Our target is the valyl-tRNA synthetase modifier, or possibly one domain of it: MKKLFAVLILAAISTQSFAMRNSMCEAKQDQREYDNCYNLAINGGMTRMKGNYSRIMSSSNVPQNEKDVIPKFHKKWLKEVEKQCGNDSVCFYDNLSDRNMEIERYMVKYNLTPM

We start from this 71-residue minibinder: MKSATEGLPPEERREVLRRMRSALKDAVYGLMPESAPAAARAIDRLSDEELEEYYEAGAPKLIDEMREAFQ

Structure prediction before any mutation:
């Protein structure tokens, strides 16, 4: 593995070595600041996700058949993340970040500007 | 200082930078929701070099600068 993910330097040798935690939060040494940082990032990421879904659903660039299935995929994604992560905020943020990156790539495909 | 993306193939570097930009945007939407759209546009205008400087070595500095600029 290259040293390409400095934010993951302390990340172990997990099979998920390409998953990236929030490096700003991982630099916090106080547990309260660490927890607050992840809660903040989650709140921000959820706001962006909702706004990006709104842009997708309101755009004539996105085919209607794809719009019709998006709410179902979102509910499935959320259920799977809740099952996987439980109350683990770091786990939830990692999944949220990955999903937002996926949504952004989808938006770029249709010439939409992500939040 | 060495960046998180130094030595990566171009495709991998672009993905790491995209994730860094996304994390900064999460932070501004969480910290300053009313100003977040303007701050997010500023983050999108950062060059790759500027983004790397802020994300790894100075992300708190960038956040503070945006709070000050968008008060």
């Amino acid at each position: 593995m290259k040293k390409l993910f400095a934010v993951l330097i302390l990340a172990a040798i997990s099979t998920q070595s390409f998953a990236m935690r929030n490096s700003m939060c991982e630099a916090k040494q106080d547990q309260r600041e660490y927890d607050n940082c992840y809660n903040l990032a989650i709140n921000g990421g959820m706001t962006r996700m909702k706004g990006n879904y709104s842009r997708i659903m309101s755009s004539s660039n996105v085919p209607q058949n794809e719009k019709d299935v998006i709410p179902k995929f979102h509910k499935k994604w959320l259920k799977e993340v809740e099952k996987q992560c439980g109350n683990d905020s770091v786990c939830f943020y990692d999944n949220l970040s990955d999903r937002n990156m996926e949504i952004e790539r989808y938006m770029v495909k249709y010439n939409l500007t992500p939040m | 200082m060495k960046s998180a993306t130094e030595g990566l193939p171009p495709e991998e570097r672009r993905e790491v930078l995209r994730r860094m930009r996304s994390a900064l945007k999460d932070a501004v939407y969480g910290l300053m929701p009313e100003s977040a759209p303007a701050a997010a546009r500023a983050i999108d205008r950062l060059s790759d070099e500027e983004l790397e400087e802020y994300y790894e070595a100075g992300a708190p500095k960038l956040i503070d600068e945006m709070r000050e600029a968008f008060q």

The site is mostly helical. The binder's first helix lies across target methionines M20, M24 and M101, passes G44, G45 and Y93, and meets the charged R48, D98 and R105. Every structure and outcome here is a computational prediction, and nothing comes from an assay.

In each round we mutate the baseline, the best design so far. Target residues are labelled as such, and all others are the binder's.

## Round 1: A4V/D26E

The predicted effect of A4V/D26E on binding is strongly unfavorable. Position 4, in a loop, has no steady contact either way. D26, in the first helix, packs against target G45, forms a salt bridge with target R48 and hydrogen-bonds to target Y93. Glutamate holds only the tyrosine, and the pose shifts. The charge is unchanged, so the extra length is probably the trouble.

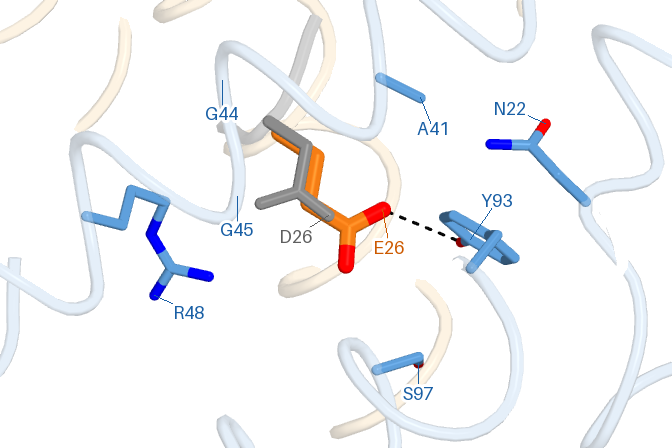
D26E near target G45, R48 and Y93, with the old side chain gray, the new one orange and target residues blue. Here and below, any dashes link polar atoms that lie close in one sampled model; the description keeps to bonds found in a majority of the models.

## Round 2: R18K/D26S

When it comes to R18K/D26S, predicted binding gets far worse. The variant cannot be placed reliably, so we have no new contacts to read. Lysine keeps the charge of R18, which lies on target M101, but serine cannot form a salt bridge with target R48, making D26S the likelier cause.

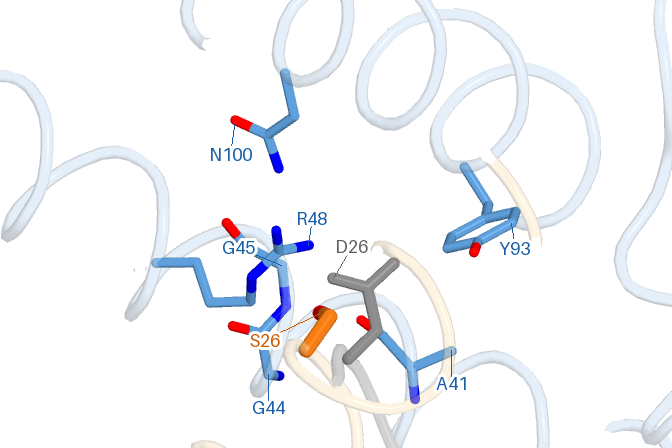
D26S laid onto the earlier design's pose, near target G45, R48 and Y93.

## Round 3: R19K/K25A

After R19K/K25A, the binder is expected to hold on more loosely than the baseline does. K19 still packs on target M20 and M101 but loses arginine's salt bridge to target D98. A25 removes a positive charge near target R48, yet gives up a hydrogen bond to the backbone of target M115. Either loss could be responsible.

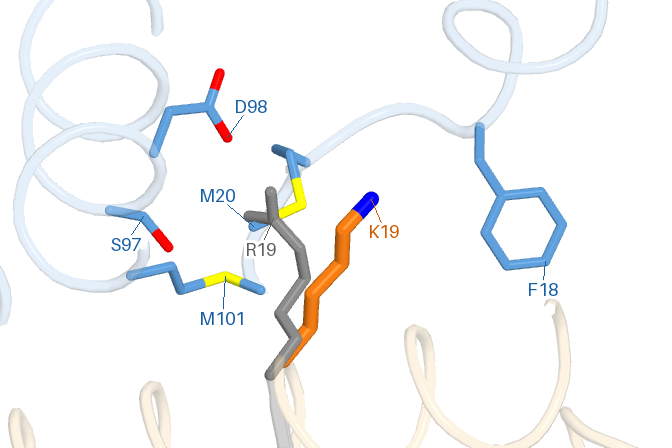
R19K beside target M20, D98 and M101.

## Round 4: E12P/L24F

Once E12P/L24F is introduced, the modelled interaction stays much the same. Position 12 makes no steady contact before or after. Phenylalanine rests on target M24 just as leucine does, so the larger side chain finds no new partner. We keep the baseline.

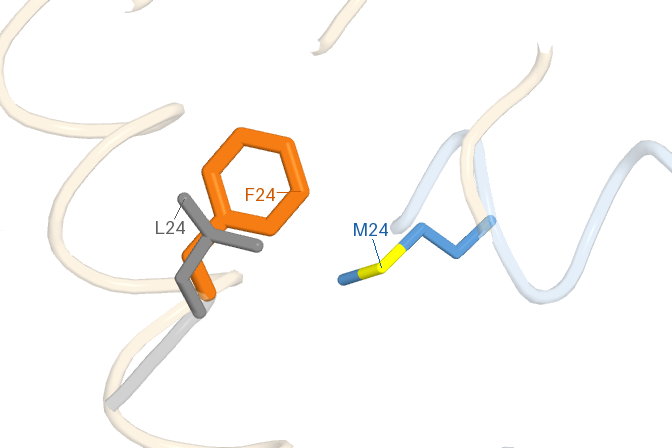
L24F next to target M24.

## Round 5: A27F/P60E

For A27F/P60E, the computed effect on binding is favorable. A27 touches only target M24, while phenylalanine also reaches target C25, C37 and A41, a nonpolar patch suited to a ring. In the fourth helix, E60 packs on target M24 and pairs with target K28, where proline had no steady partner.

The pose shifts too, bringing L8, E12 and L17 against target Q16, I13 and M20, respectively. We cannot divide the credit, and both mutations enter the baseline.

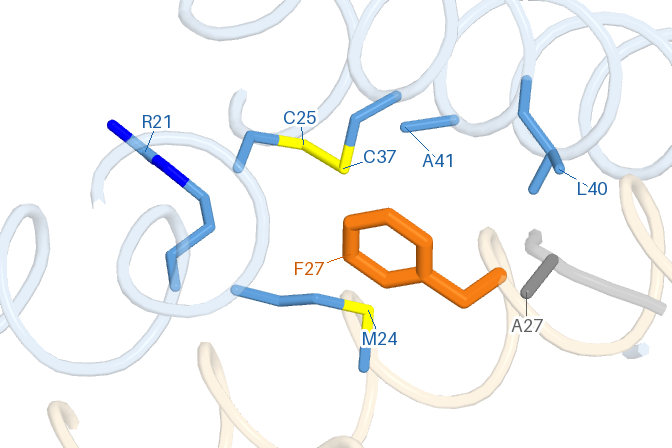
A27F among target M24, C25, C37 and A41.

## Round 6: R19F/A23R

With R19F/A23R, predicted binding stays about where it was. In the new pose, R19 hydrogen-bonds to target S17, and phenylalanine trades that for more packing, on target Q16 and M20. R23 leaves alanine's contact with target R21 and gains a salt bridge to target D94 and a hydrogen bond to target S97. Meanwhile, L17 loses target M20. Gains and losses may cancel, and we keep neither mutation.

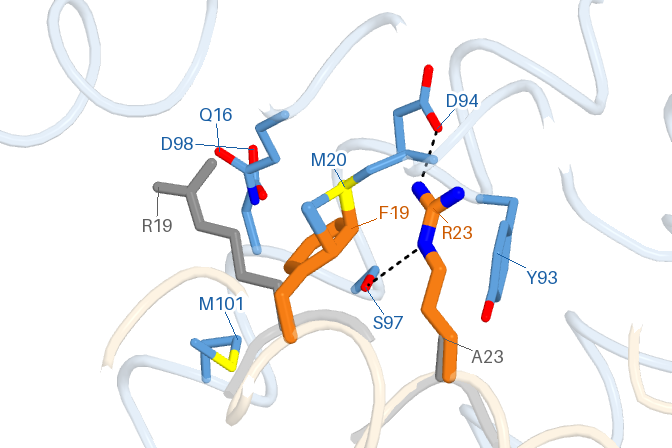
R19F and A23R with target Q16, M20, D94, S97 and M101.

## Round 7: E15L/R19A

After E15L/R19A, the binder is predicted to hold on about as tightly as the baseline does. L15 drops the salt bridge to target R105, and A19 drops the bond to target S17 while still touching target M101. K25 picks up a salt bridge to target E104, perhaps compensating. Neither lost bond looks essential, and the baseline stands.

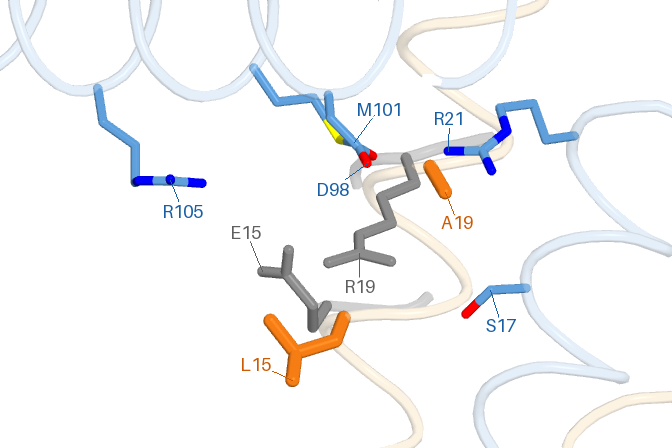
R19A and E15L near target S17, M101 and R105.

## Round 8: A4S/E6A

Once we introduce A4S/E6A, the computed interaction is essentially unaltered, and the baseline stays. Both positions sit in the opening loop. A4 only grazes target Q16 and M20, and neither new residue makes a steady contact, so there is apparently little at stake.

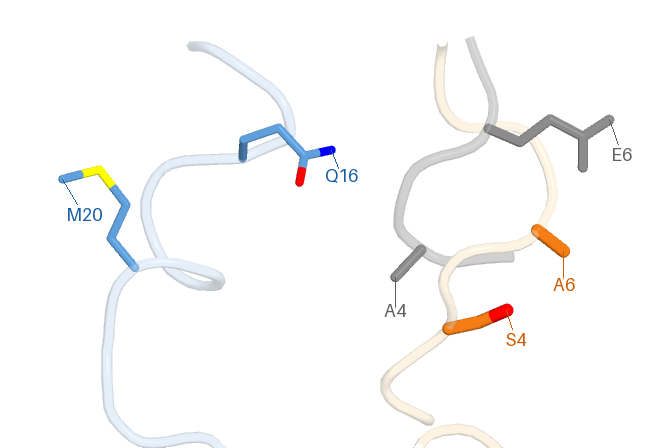
A4S and E6A with target Q16 and M20.

## Round 9: F27W/Y55K

The predicted effect of F27W/Y55K on binding is unfavorable. Tryptophan keeps target M24 and C37 but loses C25 and A41, suggesting that it is too bulky. In the third helix, Y55 lies on target A19, M20 and S23 and hydrogen-bonds to the backbone of that alanine. Lysine keeps none of this. The pose shifts, and L8, E12 and L17 lose their contacts.

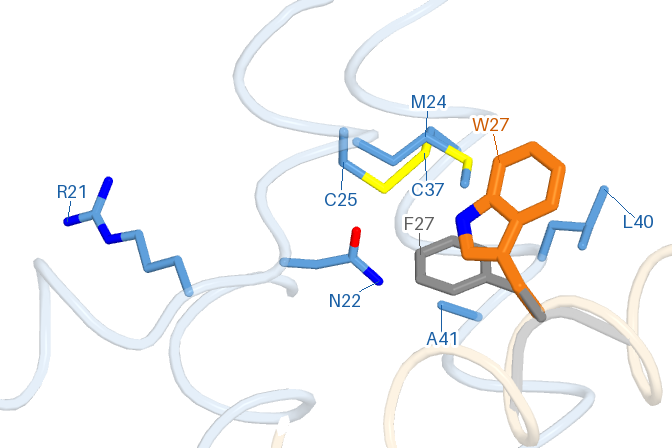
F27W among target M24, C25, C37 and A41.

## Round 10: E15W/Y29T

As for E15W/Y29T, modelled binding gets worse. W15 exchanges the salt bridge to target R105 for packing on target Q16 and M101. T29 keeps target G44 and R48 and adds T47, but misses target M115, which tyrosine reaches. Despite a new salt bridge from R19 to target D94, contacts at L8, E12 and L17 disappear. Round 7 tolerates losing E15, so the missing tyrosine or the bulky tryptophan is the likelier cost.

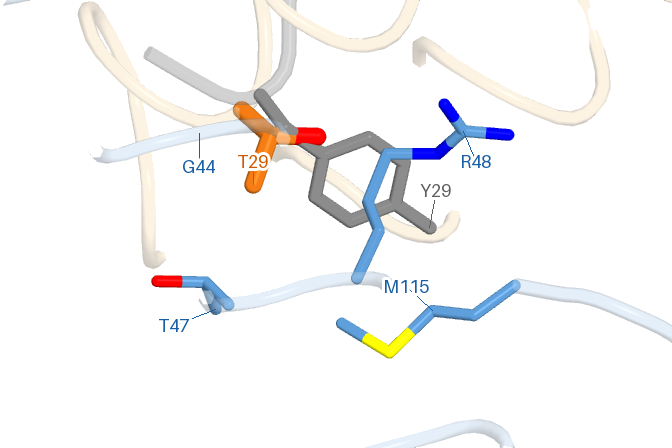
Y29T beside target G44, T47, R48 and M115.

## Round 11: R18V/E60D

After R18V/E60D, the expected grip on the target roughly matches the baseline's, so neither mutation is kept. Valine still packs on target M101 and removes a like charge near target R105, although E15 loses its salt bridge there. D60 preserves the contacts with target M24 and K28, so either acid seems to serve.

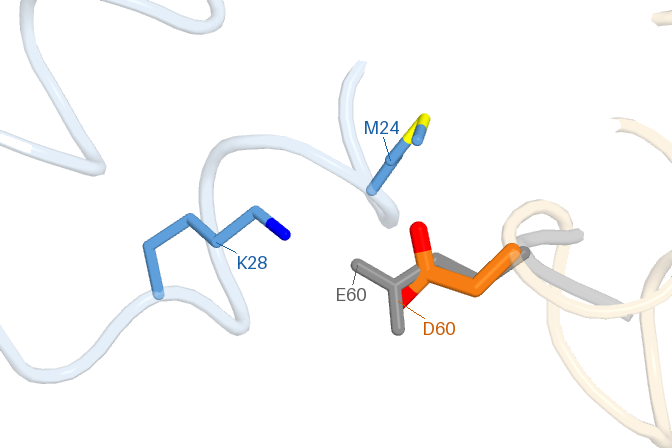
E60D with target M24 and K28.

## Round 12: K25D/D26Y

Once K25D/D26Y is introduced, the predicted interaction weakens sharply, and no reliable pose emerges. An acid at 25 might seem to suit target R48, but it cannot donate lysine's hydrogen bond to the backbone of target M115. Tyrosine removes the charge at 26 and probably crowds the space against target G45.

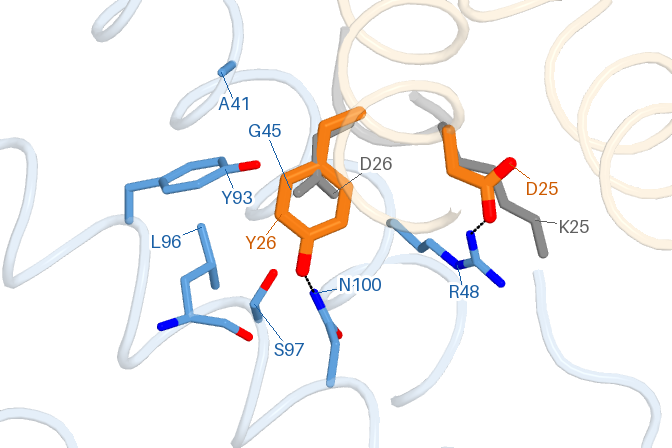
D26Y and K25D near target G45, R48 and Y93.

## Round 13: S22Y/A23Y

For S22Y/A23Y, the computed effect on binding is unfavorable. S22 hydrogen-bonds to target R48 through both backbone and side chain, and Y22 loses those bonds, packing on target M101 and E104. Y23 leaves target R21 for target N22, Y93 and the M24 backbone. L8, E12 and V16 also lose contacts. The new packing apparently cannot make up for these losses.

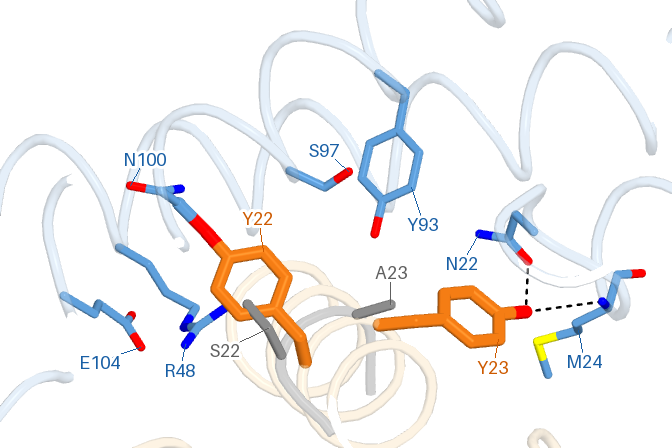
S22Y and A23Y with target N22, M24, R48, Y93 and E104.

## Round 14: D26Y/Y55F

When it comes to D26Y/Y55F, predicted binding gets far worse, again without a trustworthy pose. F55 keeps the ring and sheds only the hydroxyl, while Y26 replaces a small acid with a large neutral group. This result comes with K25 intact, which points to D26Y, though it is never tested alone.

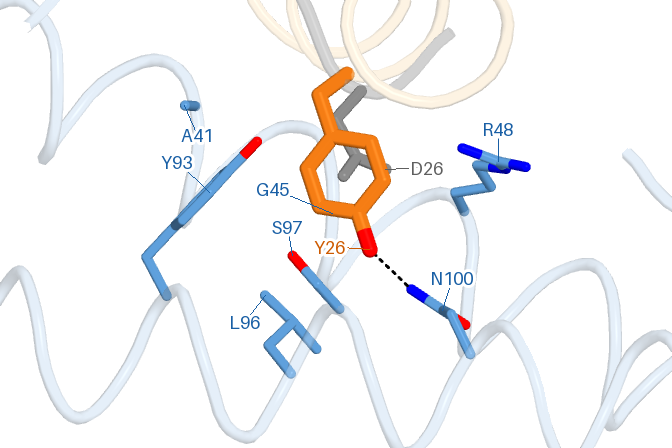
D26Y near target A41, G45, R48 and Y93.

## Round 15: R19H/A59T

After R19H/A59T, the binder is expected to hold on more tightly than the baseline does. Histidine keeps the bond to target S17 and the contact with target M101, and adds packing on target S17 and R21. A compact, largely neutral ring may sit more easily beside that arginine. T59 only brushes target S23 and M24, much like the alanine, so H19 is the more plausible contributor. We carry both forward.

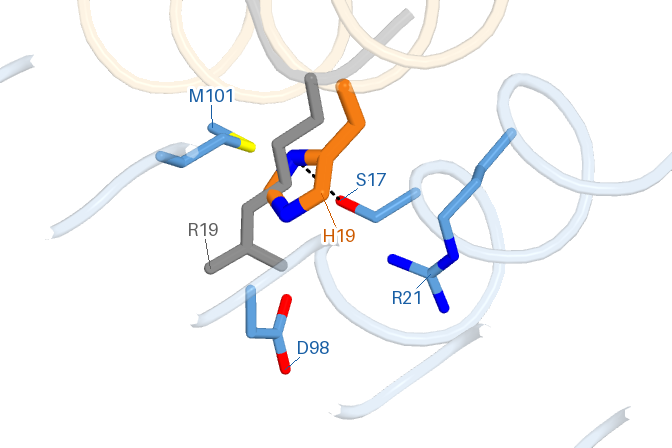
R19H among target S17, R21 and M101.

## Round 16: Y29S/Y55V

With Y29S/Y55V in place, the modelled interaction weakens. Serine stays on target G44 and R48 but, like threonine earlier, loses target M115. Valine gives up tyrosine's packing on target A19 and M20. The pose shifts, adding contacts at L24, D26 and F27 while shedding others at A4, E12 and V16. The reach of one or both tyrosines seems to matter.

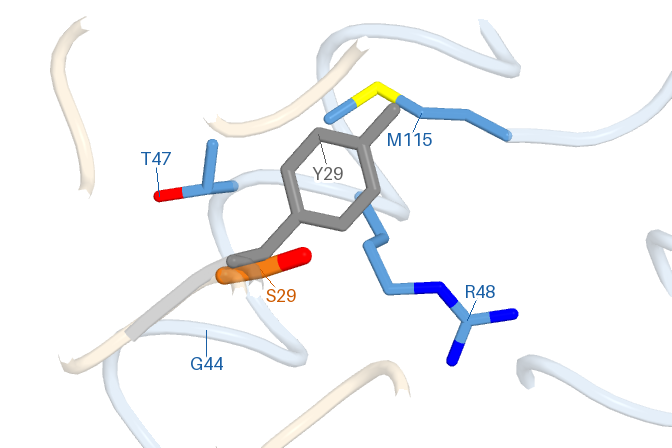
Y29S beside target G44, R48 and M115.

## Round 17: P37E/A42I

The predicted effect of P37E/A42I on binding is favorable. Both sit in the second helix and have no steady contact beforehand. E37 now forms a salt bridge with target R55, which may offset the like charge of R41, now also nearby. I42 stays off the target, so the contacts reveal no role for it. D26 gains target A41, and F27 gains target L40. Both mutations join the baseline.

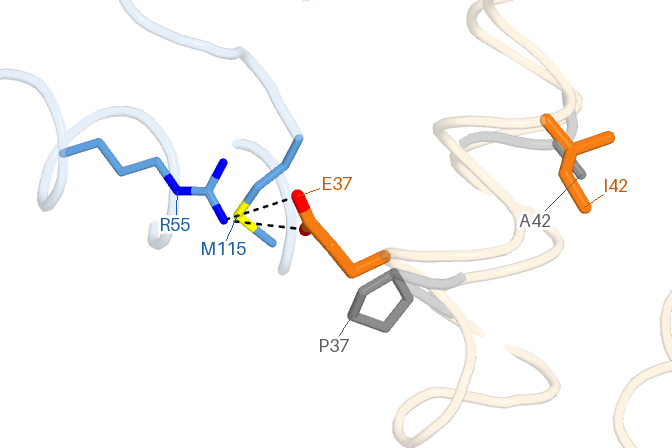
P37E and A42I with target R55 and M115.

## Round 18: R18F/G30A

Now, with R18F/G30A, computed binding gets worse. F18 packs on target M101 and R105 without the like charge, and A30 settles on target L40, which glycine only skims. Both look helpful locally, and H19 gains a bond to target S97. However, H19 loses packing on target S17, and E12 and L17 lose their contacts. Added bulk may unsettle the helix, but the contacts give no clear explanation.

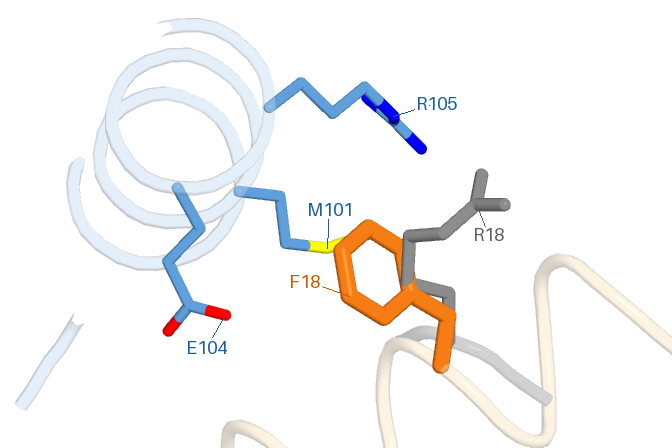
R18F near target M101, E104 and R105.

## What this target wants

Our best design comes from round 17. It carries R19H/A27F/P37E/A42I/A59T/P60E and is predicted to bind far better than the start, with a confidently modelled interface.

Its sequence is: MKSATEGLPPEERREVLRHMRSALKDFVYGLMPESAEAAARIIDRLSDEELEEYYEAGTEKLIDEMREAFQ

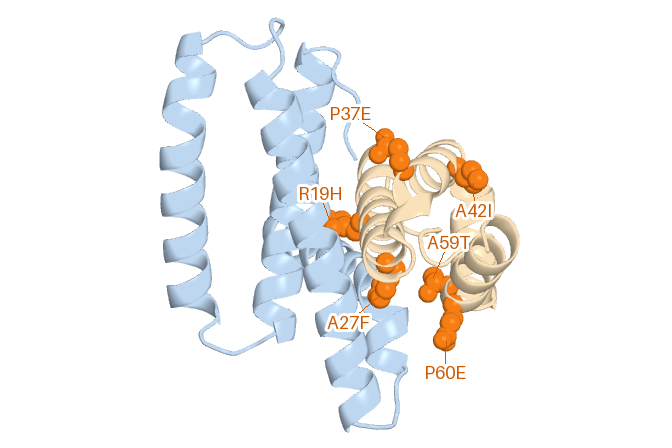
The final complex, with the target pale blue, the binder pale orange and side chains that differ from the start as orange spheres.

The predictions favor a short acid at position 26, between target G45, R48 and Y93, since every variant that replaces D26 fares far worse. Around it, they favor S22 bonding to target R48 and K25 reaching the backbone of target M115.

For packing, they favor phenylalanine at 27 against target M24, C25, C37, L40 and A41, tyrosine at 29 reaching target M115, and tyrosine at 55 over target A19 and M20. Position 19 tolerates several side chains, with histidine in the best design. Acids at 37 and 60 complement target R55 and K28.

The predictions argue against enlarging or neutralizing D26, putting tryptophan at 27, placing tyrosines at 22 and 23, and shrinking Y29 and Y55. Because the mutations come in pairs, each preference is an inference. Throughout, the modelled gains come when new contacts are added while the network around target R48 stays intact.